# Designing a minibinder against 4-hydroxy-4-methyl-2-oxoglutarate aldolase

The target is 4-hydroxy-4-methyl-2-oxoglutarate aldolase from Bacillota.

Target sequence: MSFKTADLCDEFSEELQVCEIGFQSYGGNRRFSGPIATLQVYEDNVLVRQALETLPAGTVLVVDGGGSKRCALLGDVLGAIAESRGLAGVIINGCARDVADLALQKIGVLAIGSNPLKSKKEGKGKRDVVLEFGGVKWTPGHFVYADEDGVILSPRAL

Starting binder sequence: NAILDEVFDRLGRRFPLNVYVYLMVQIRRRLRQLGTYSPAGRRFLRRVRAAVQSIDDDVALFRRIRAIINEDGDFDPDDDDDEEAQEAVRRFLA

Predicted structure:
């Protein structure tokens, strides 16, 4: 599906939220969209892996990592899981690692930065909650559209 | 990269998810080390493709691909930070 977030904003601006974070794009796909699933975690990626292993194809996983830059929540192994299962992408309020390898994967990966340290494996966090970061609300089942210009949210598929 | 796409498509049909992910990650890491579009990288991919095309036994294929990945000894394909992938590989080889 071909879209431009700028065009979508021109047509539907009253229905959309525009995320205020200037994410870095680490994945091989700079443009991606889909229904969202949400996670709230802190420096622990067990639930990230579990979500990537179970979510339906086409889903964008949104991970609120609390903005931590002290470790990475996703590397090339988890990226490969997401790609293999047909997820559209992962958006992370937190960091990624293995970014040279992520760039070869046919998925979207947005994060606030990179960090070479792995996260904890304690299994803490919440799934399927409304997230609040980047000046917007991320509601499970709503839709995200991401490209070079930014990230927008819609309560419905456009 | 048509060769890489073919290799991954075939491997995805032959192995459980975590074993396939292990191989895909190791193949990509090795390819990046060699240079994705270099003569060494292209030779590496052709050898992996040849193994996929010629070896019918899945365990034998897995072992052959790992041997190709490790061939010149300056790459460490075993990554200890993914215990679930390591366990999946162990079960597959058992």

Every structure here is predicted, and every effect on binding is a computed judgment of the modelled interface rather than a measurement.

## 1. Is the Asp5 to Arg variant worth synthesizing for tighter binding?

No, it is predicted to bind worse than the starting design. Asp5, in the binder's first helix, forms a salt bridge with the target's Lys106. With arginine there, the binder has no reliable modelled placement. The likely cause is the charge reversal, which turns an attraction to the lysine into a repulsion. The starting design remains the running best.

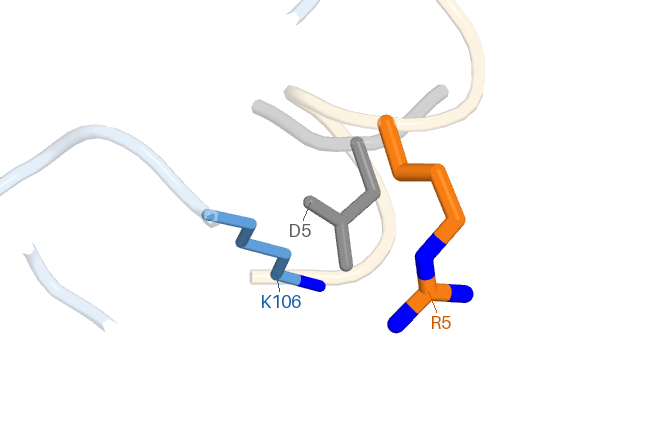
Asp5 to Arg beside the target's Lys106, with the old side chain in gray, the new one in orange and target residues in blue. Dashes in these pictures mark polar contacts in a single prediction; the text counts only contacts that most of the models share.

## 2. Does Ala85 to Val compromise binding?

It doesn't; it strengthens predicted binding. Ala85, in the binder's fifth helix, only grazes the target's Arg49. Valine keeps that light contact and also brushes the target's Val77. Its extra methyl groups may fill a little space beside a nonpolar neighbor, though such faint contacts are only a partial explanation. This variant becomes the running best.

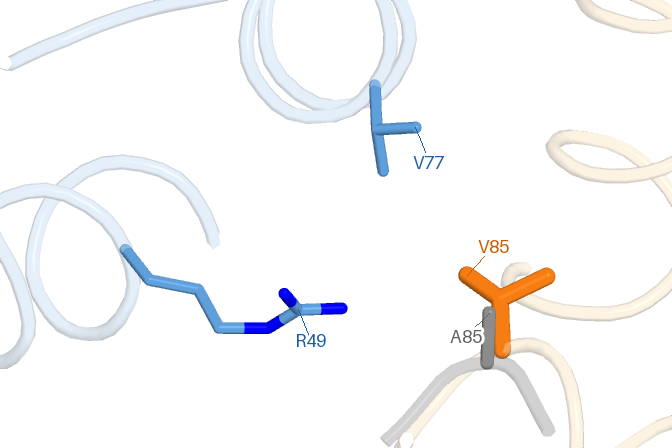
Ala85 to Val, with the target's Arg49 and Val77.

## 3. Which word fits the Arg28 to Tyr variant's binding: stronger or weaker?

Stronger, and by a large predicted margin. Arg28, in the binder's second helix, makes a salt bridge with the target's Glu83, hydrogen bonds to the backbone of Leu104, and rests against Leu104 and Gln105. Tyrosine gives up the salt bridge and the backbone bond, but it hydrogen bonds to Glu83 and packs against all three residues.

Nearby, the binder's Met24 gains packing against the target's Glu83, and the binder's Arg32 against the target's Asp101. A rigid ring with a polar tip seems to suit this site, offering a broad surface while still giving the glutamate a partner. Tyr28 joins Val85 in the running best.

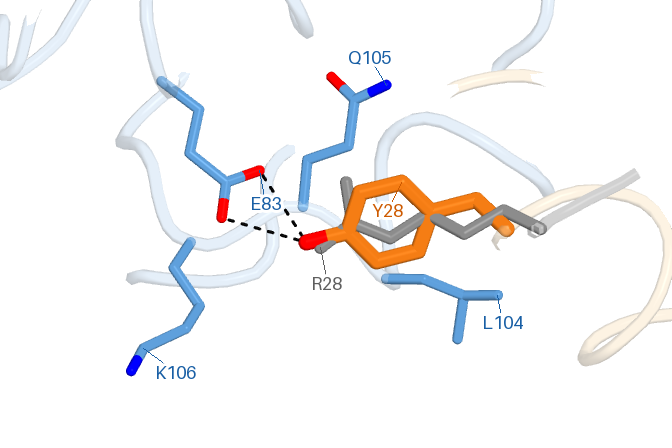
Arg28 to Tyr, with the target's Glu83, Leu104, Gln105 and Lys106.

## 4. In the model, does Arg13 to Glu tighten or loosen the complex?

It loosens the modelled complex considerably. Position 13 lies in the binder's first helix, and neither side chain makes a lasting contact with the target, so the contacts don't explain the loss. Reversing the charge could disturb the binder's own fold or its overall electrostatics, but that is conjecture. Arg13 stays.

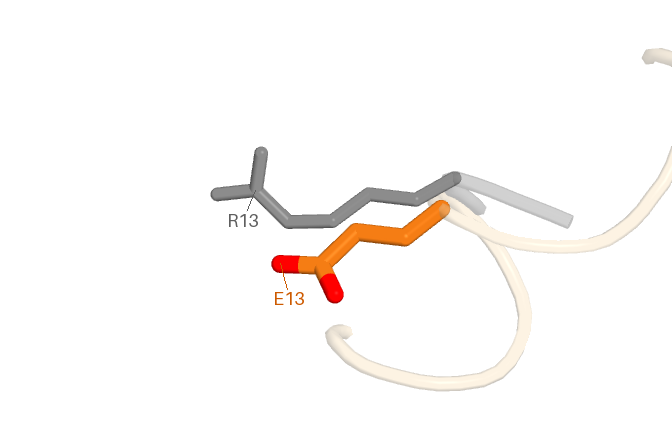
Arg13 to Glu, with no target residue close enough to be drawn.

## 5. If tighter binding is the goal, is Val25 to Ala worth making?

No, it is expected to bind much worse. Val25, in the binder's second helix, sits against the target's Asp76 and Val77. With alanine, the prediction no longer settles on a trustworthy complex. Trimming the side chain to a single methyl group probably leaves a gap where the two surfaces met. The running best keeps its valine.

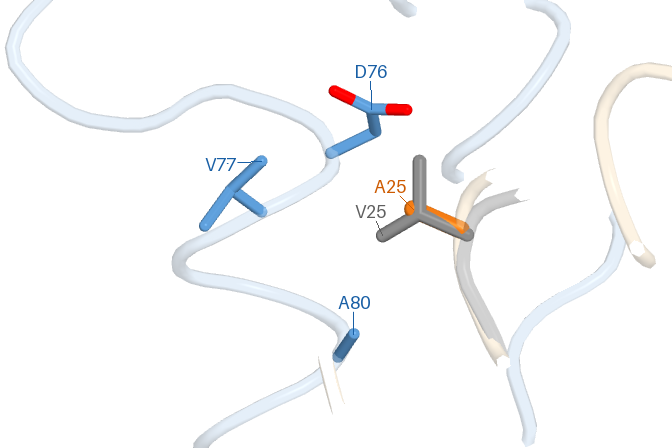
Val25 to Ala, with the target's Asp76, Val77 and Ala80.

## 6. Is binding compromised by Arg32 to Met?

Yes, predicted binding is severely compromised. Arg32, further along the binder's second helix, lies against the target's Ala100 and Asp101 and forms a salt bridge with the aspartate. The methionine variant cannot be placed on the target with confidence. Methionine is long and flexible like arginine but uncharged, which suggests that reach alone is not enough beside Asp101. The substitution is dropped.

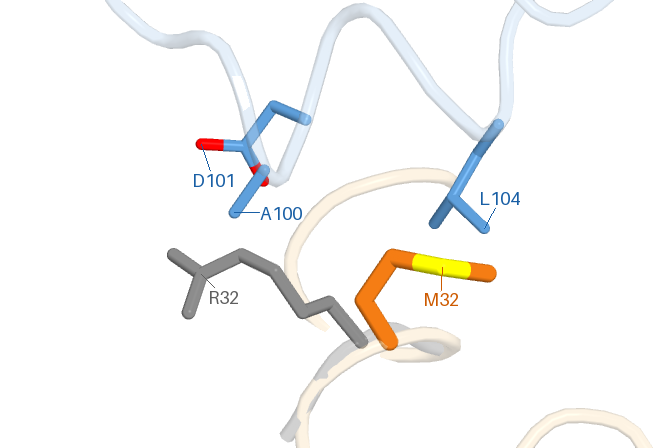
Arg32 to Met, with the variant laid onto the earlier design's pose near the target's Ala100, Asp101 and Leu104.

## 7. Stronger or weaker: how does the Arg32 to Gln variant bind?

Weaker than the running best, by prediction, though the drop is smaller than with methionine. Glutamine keeps the packing against the target's Ala100 and adds contact with Leu104, but it loses Asp101 and the salt bridge. A polar amide may be easier to accommodate here than a greasy side chain. Still, both neutral replacements fall short, which points to the value of the positive charge. Arg32 is retained.

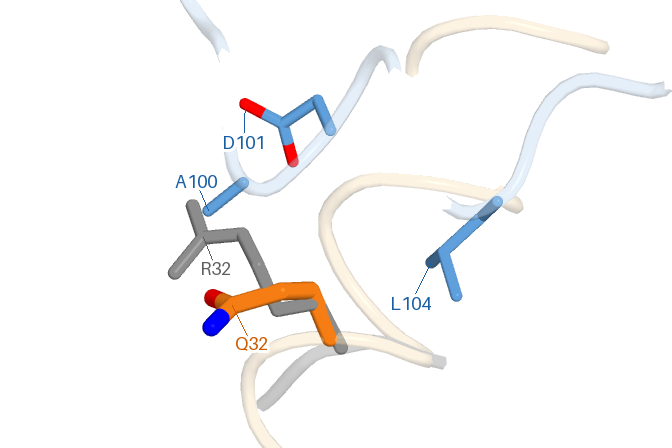
Arg32 to Gln, with the target's Ala100, Asp101 and Leu104.

## 8. Does Val25 to Tyr tighten or loosen the computed complex?

It loosens the computed complex sharply. Where the binder's valine nestles against the target's Asp76 and Val77, tyrosine yields no dependable binding arrangement. The ring is probably too large for the space. Since alanine also fares badly, this position appears to need a close match in size, and Val25 stays.

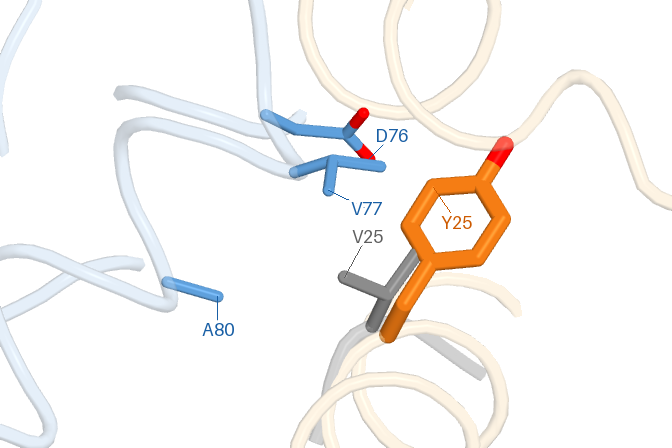
Val25 to Tyr, with the variant overlaid on the earlier design's pose near the target's Asp76, Val77 and Ala80.

## 9. Would the Asp81 to Glu variant be worth synthesizing to improve binding?

Probably not; predicted binding looks about the same. Asp81, in a binder loop, forms salt bridges with the target's Arg97 and Lys118. The longer glutamate keeps the bridge to Arg97 and loses the one to Lys118, which suggests that the lysine pairing adds little. The running best is unchanged.

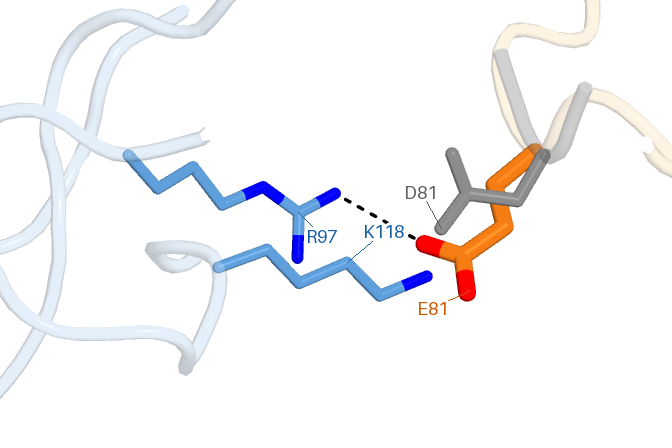
Asp81 to Glu, with the target's Arg97 and Lys118.

## 10. Does Arg29 to Trp undermine binding?

Yes, it is predicted to weaken binding greatly. Arg29, in the binder's second helix, makes a salt bridge with the target's Asp76. With tryptophan, the binder's position on the target becomes uncertain. The substitution removes the charge and introduces a bulky, rigid ring system, and either could be responsible. Arg29 is kept.

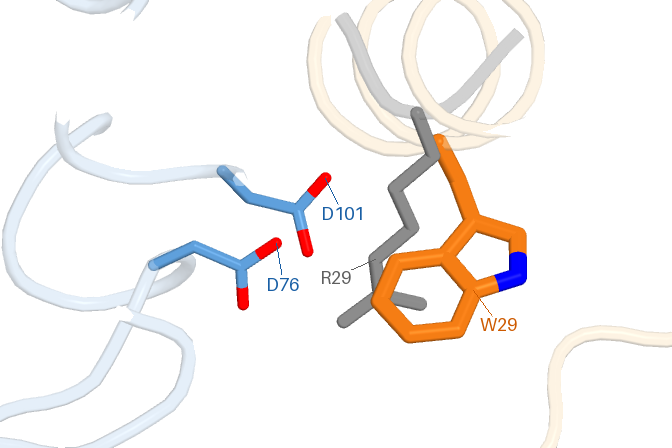
Arg29 to Trp, with the variant laid onto the earlier design's pose near the target's Asp76 and Asp101.

## 11. Is the Asp81 to Gly variant a stronger or a weaker binder?

Neither; the prediction is about equal to the running best. Glycine gives up the binder loop's salt bridges to the target's Arg97 and Lys118, leaving only a glancing contact with the lysine. Together with the glutamate result, this implies that these pairings contribute little overall, perhaps because water competes well for charges on a flexible loop. With nothing gained, Asp81 stays.

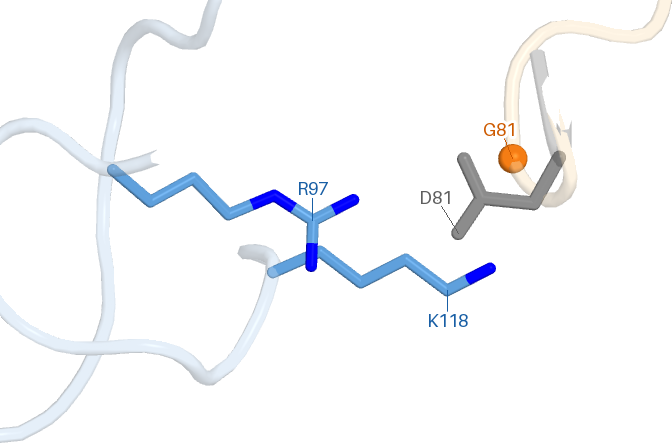
Asp81 to Gly, with the target's Arg97 and Lys118.

## 12. Does the model show Tyr20 to Leu tightening or loosening the complex?

It tightens the modelled complex. Tyr20, in the binder's second helix, packs against the target's Ser84, whereas leucine only skims that residue. The gain comes with less contact, so the contacts alone don't account for it. Leucine is smaller and favors helices, and it may help this stretch of the binder sit comfortably. Leu20 is carried forward with Tyr28 and Val85 as the running best.

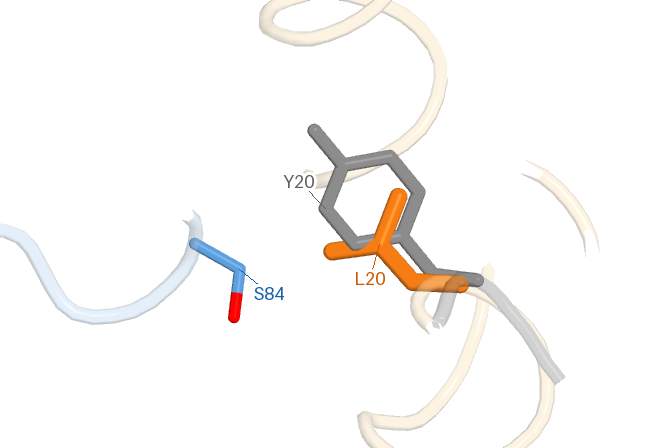
Tyr20 to Leu, with the target's Ser84.

## 13. Is Leu20 to Trp worth making in pursuit of tighter binding?

No, it is predicted to bind far worse. The binder's leucine makes only light contact with the target's Ser84, and tryptophan in its place leaves no convincing bound arrangement. Tyrosine was accommodated here earlier, so a ring as such is not ruled out, but tryptophan's wider one may crowd the neighboring target helix. Leu20 remains.

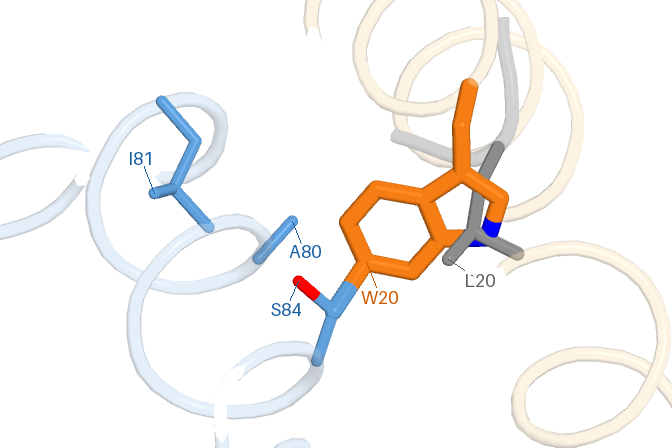
Leu20 to Trp, with the target's Ala80, Ile81 and Ser84.

## 14. Does binding suffer with Glu84 to Phe?

Yes, it suffers badly in the prediction. Glu84, in the binder's fifth helix, packs against the target's Arg49 and forms a salt bridge with it, although it also lies near the like-charged Glu53 on the target. Phenylalanine removes that potential repulsion but holds no steady contact with the target. The pairing with Arg49 appears to be worth more than any relief from Glu53, and the running best keeps Glu84.

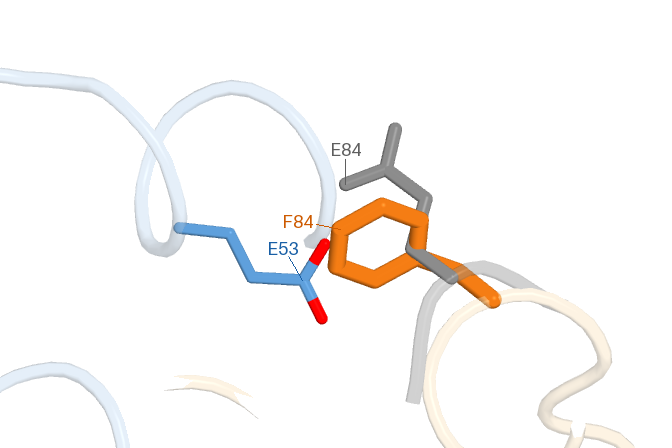
Glu84 to Phe near the target's Glu53, with the old binder laid onto the new pose.

## 15. Which describes binding after Asp80 to Glu: stronger or weaker?

Neither; the two are computed to be about equal. Asp80, in the binder's loop, just brushes the target's Val77, and glutamate does the same. The charge is conserved and the added length finds no new partner, which is consistent with a peripheral position. The substitution is not carried forward.

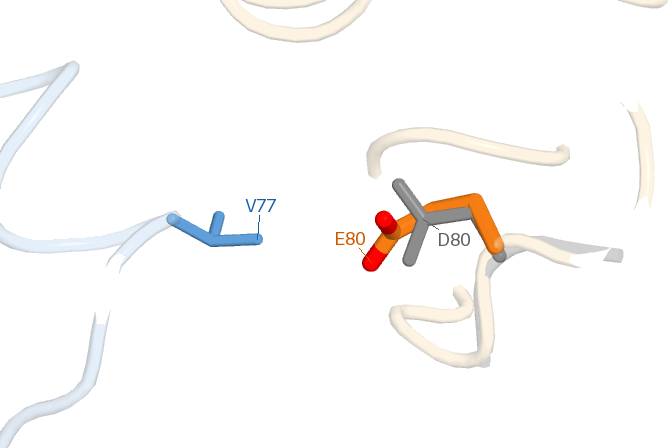
Asp80 to Glu, with the target's Val77.

## 16. Is the modelled complex tighter or looser with Leu20 to Ile?

It is much looser in the model. The light touch between the binder's Leu20 and the target's Ser84 gives way to a complex that cannot be reliably predicted. That contact is too faint to explain so large an effect. Isoleucine matches leucine in size but branches next to the backbone, which can be awkward in a helix. Taken with tyrosine and tryptophan, this suggests that shape matters at position 20 as well as bulk. Leu20 stays.

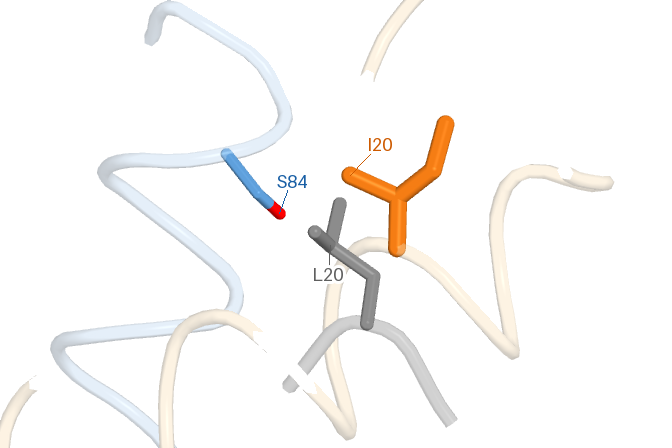
Leu20 to Ile, with the variant overlaid on the earlier design's pose beside the target's Ser84.

## 17. For tighter binding, does the Tyr28 to Gln variant merit synthesis?

No, its expected binding is far weaker. The binder's Tyr28 hydrogen bonds to the target's Glu83 and packs against Glu83, Leu104 and Gln105. Glutamine keeps only the Leu104 packing and hydrogen bonds to the backbone of the target's Asp101 instead. The binder's Asp5 also gains packing against the target's Lys106, but this does not make up the difference.

Both arginine and glutamine can hydrogen bond at position 28, and both trail tyrosine. Its advantage therefore probably lies in combining a broad ring with a bond to Glu83. Tyr28 is retained.

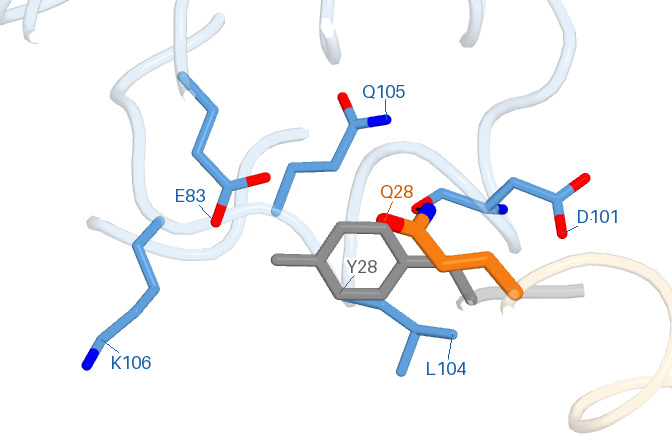
Tyr28 to Gln, with the target's Glu83, Asp101, Leu104, Gln105 and Lys106.

## 18. Does Met24 to Leu compromise binding?

Yes, and the predicted loss is large. Met24, in the binder's second helix, lies across the target's Ala80, Glu83 and Ser84. The leucine variant finds no well-defined position on the target. Both residues are hydrophobic, so the difference is probably shape: methionine's slender, flexible chain can follow a surface that the shorter, forked leucine may not fit. Met24 stays.

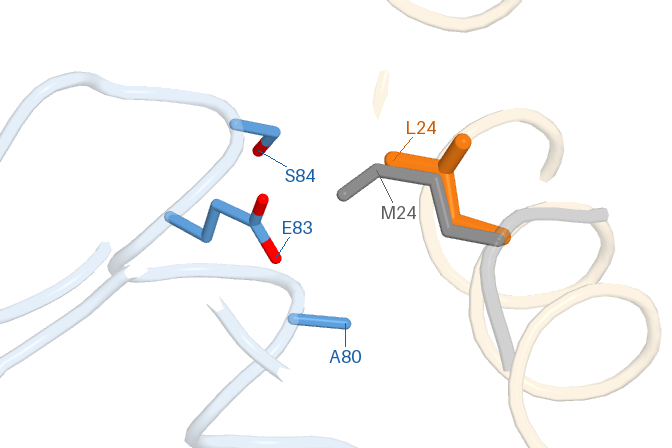
Met24 to Leu, with the variant laid onto the earlier design's pose near the target's Ala80, Glu83 and Ser84.

## What this target wants from a binder

The best design overall carries three substitutions: Tyr20 to Leu, Arg28 to Tyr and Ala85 to Val. It is predicted to bind far better than the starting design, and its interface is modelled with confidence.

Final binder sequence: NAILDEVFDRLGRRFPLNVLVYLMVQIYRRLRQLGTYSPAGRRFLRRVRAAVQSIDDDVALFRRIRAIINEDGDFDPDDDDDEEVQEAVRRFLA

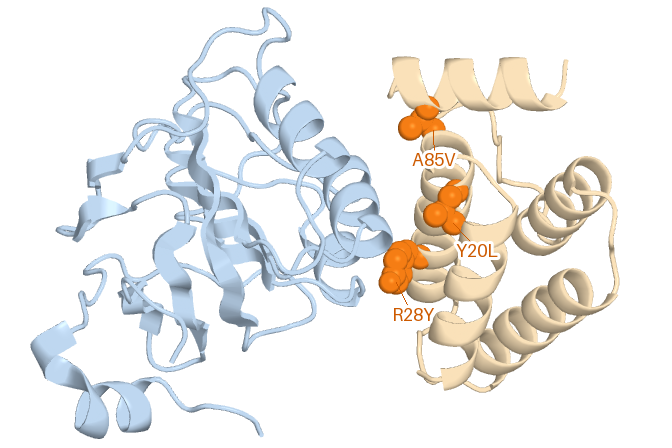
The whole final complex, with the target in pale blue, the binder in pale orange and the side chains that differ from the start as orange spheres.

The predictions favor an interface carried mainly by the binder's second helix. They prefer tyrosine at position 28, against the target's Glu83, Leu104 and Gln105, along with a flexible methionine at 24 and a compact valine at 25. Leucine is the best residue tried at 20, and valine beats alanine at 85. The binder's Leu17 packs against the target's Arg85, and its Val21 against the target's Ala80 and Ile81, though neither binder position was varied.

Around this packing, the predictions favor complementary charges. The binder's Arg29 and Arg32 pair with the target's Asp76 and Asp101, while its Asp5 and Glu84 pair with the target's Lys106 and Arg49. The binder's Asp82 also bridges to Arg49 but is untested. Binder loop positions 80 and 81 tolerate the substitutions tried, without benefit.

The models argue against removing or reversing the paired charges on the binder's helices, and against making position 13 acidic despite its lack of steady target contact. They also disfavor glutamine at 28, a much smaller or larger residue at 25, and tryptophan at 20. Even similar hydrophobic residues are not interchangeable here, as isoleucine at 20 and leucine at 24 both bring large predicted losses.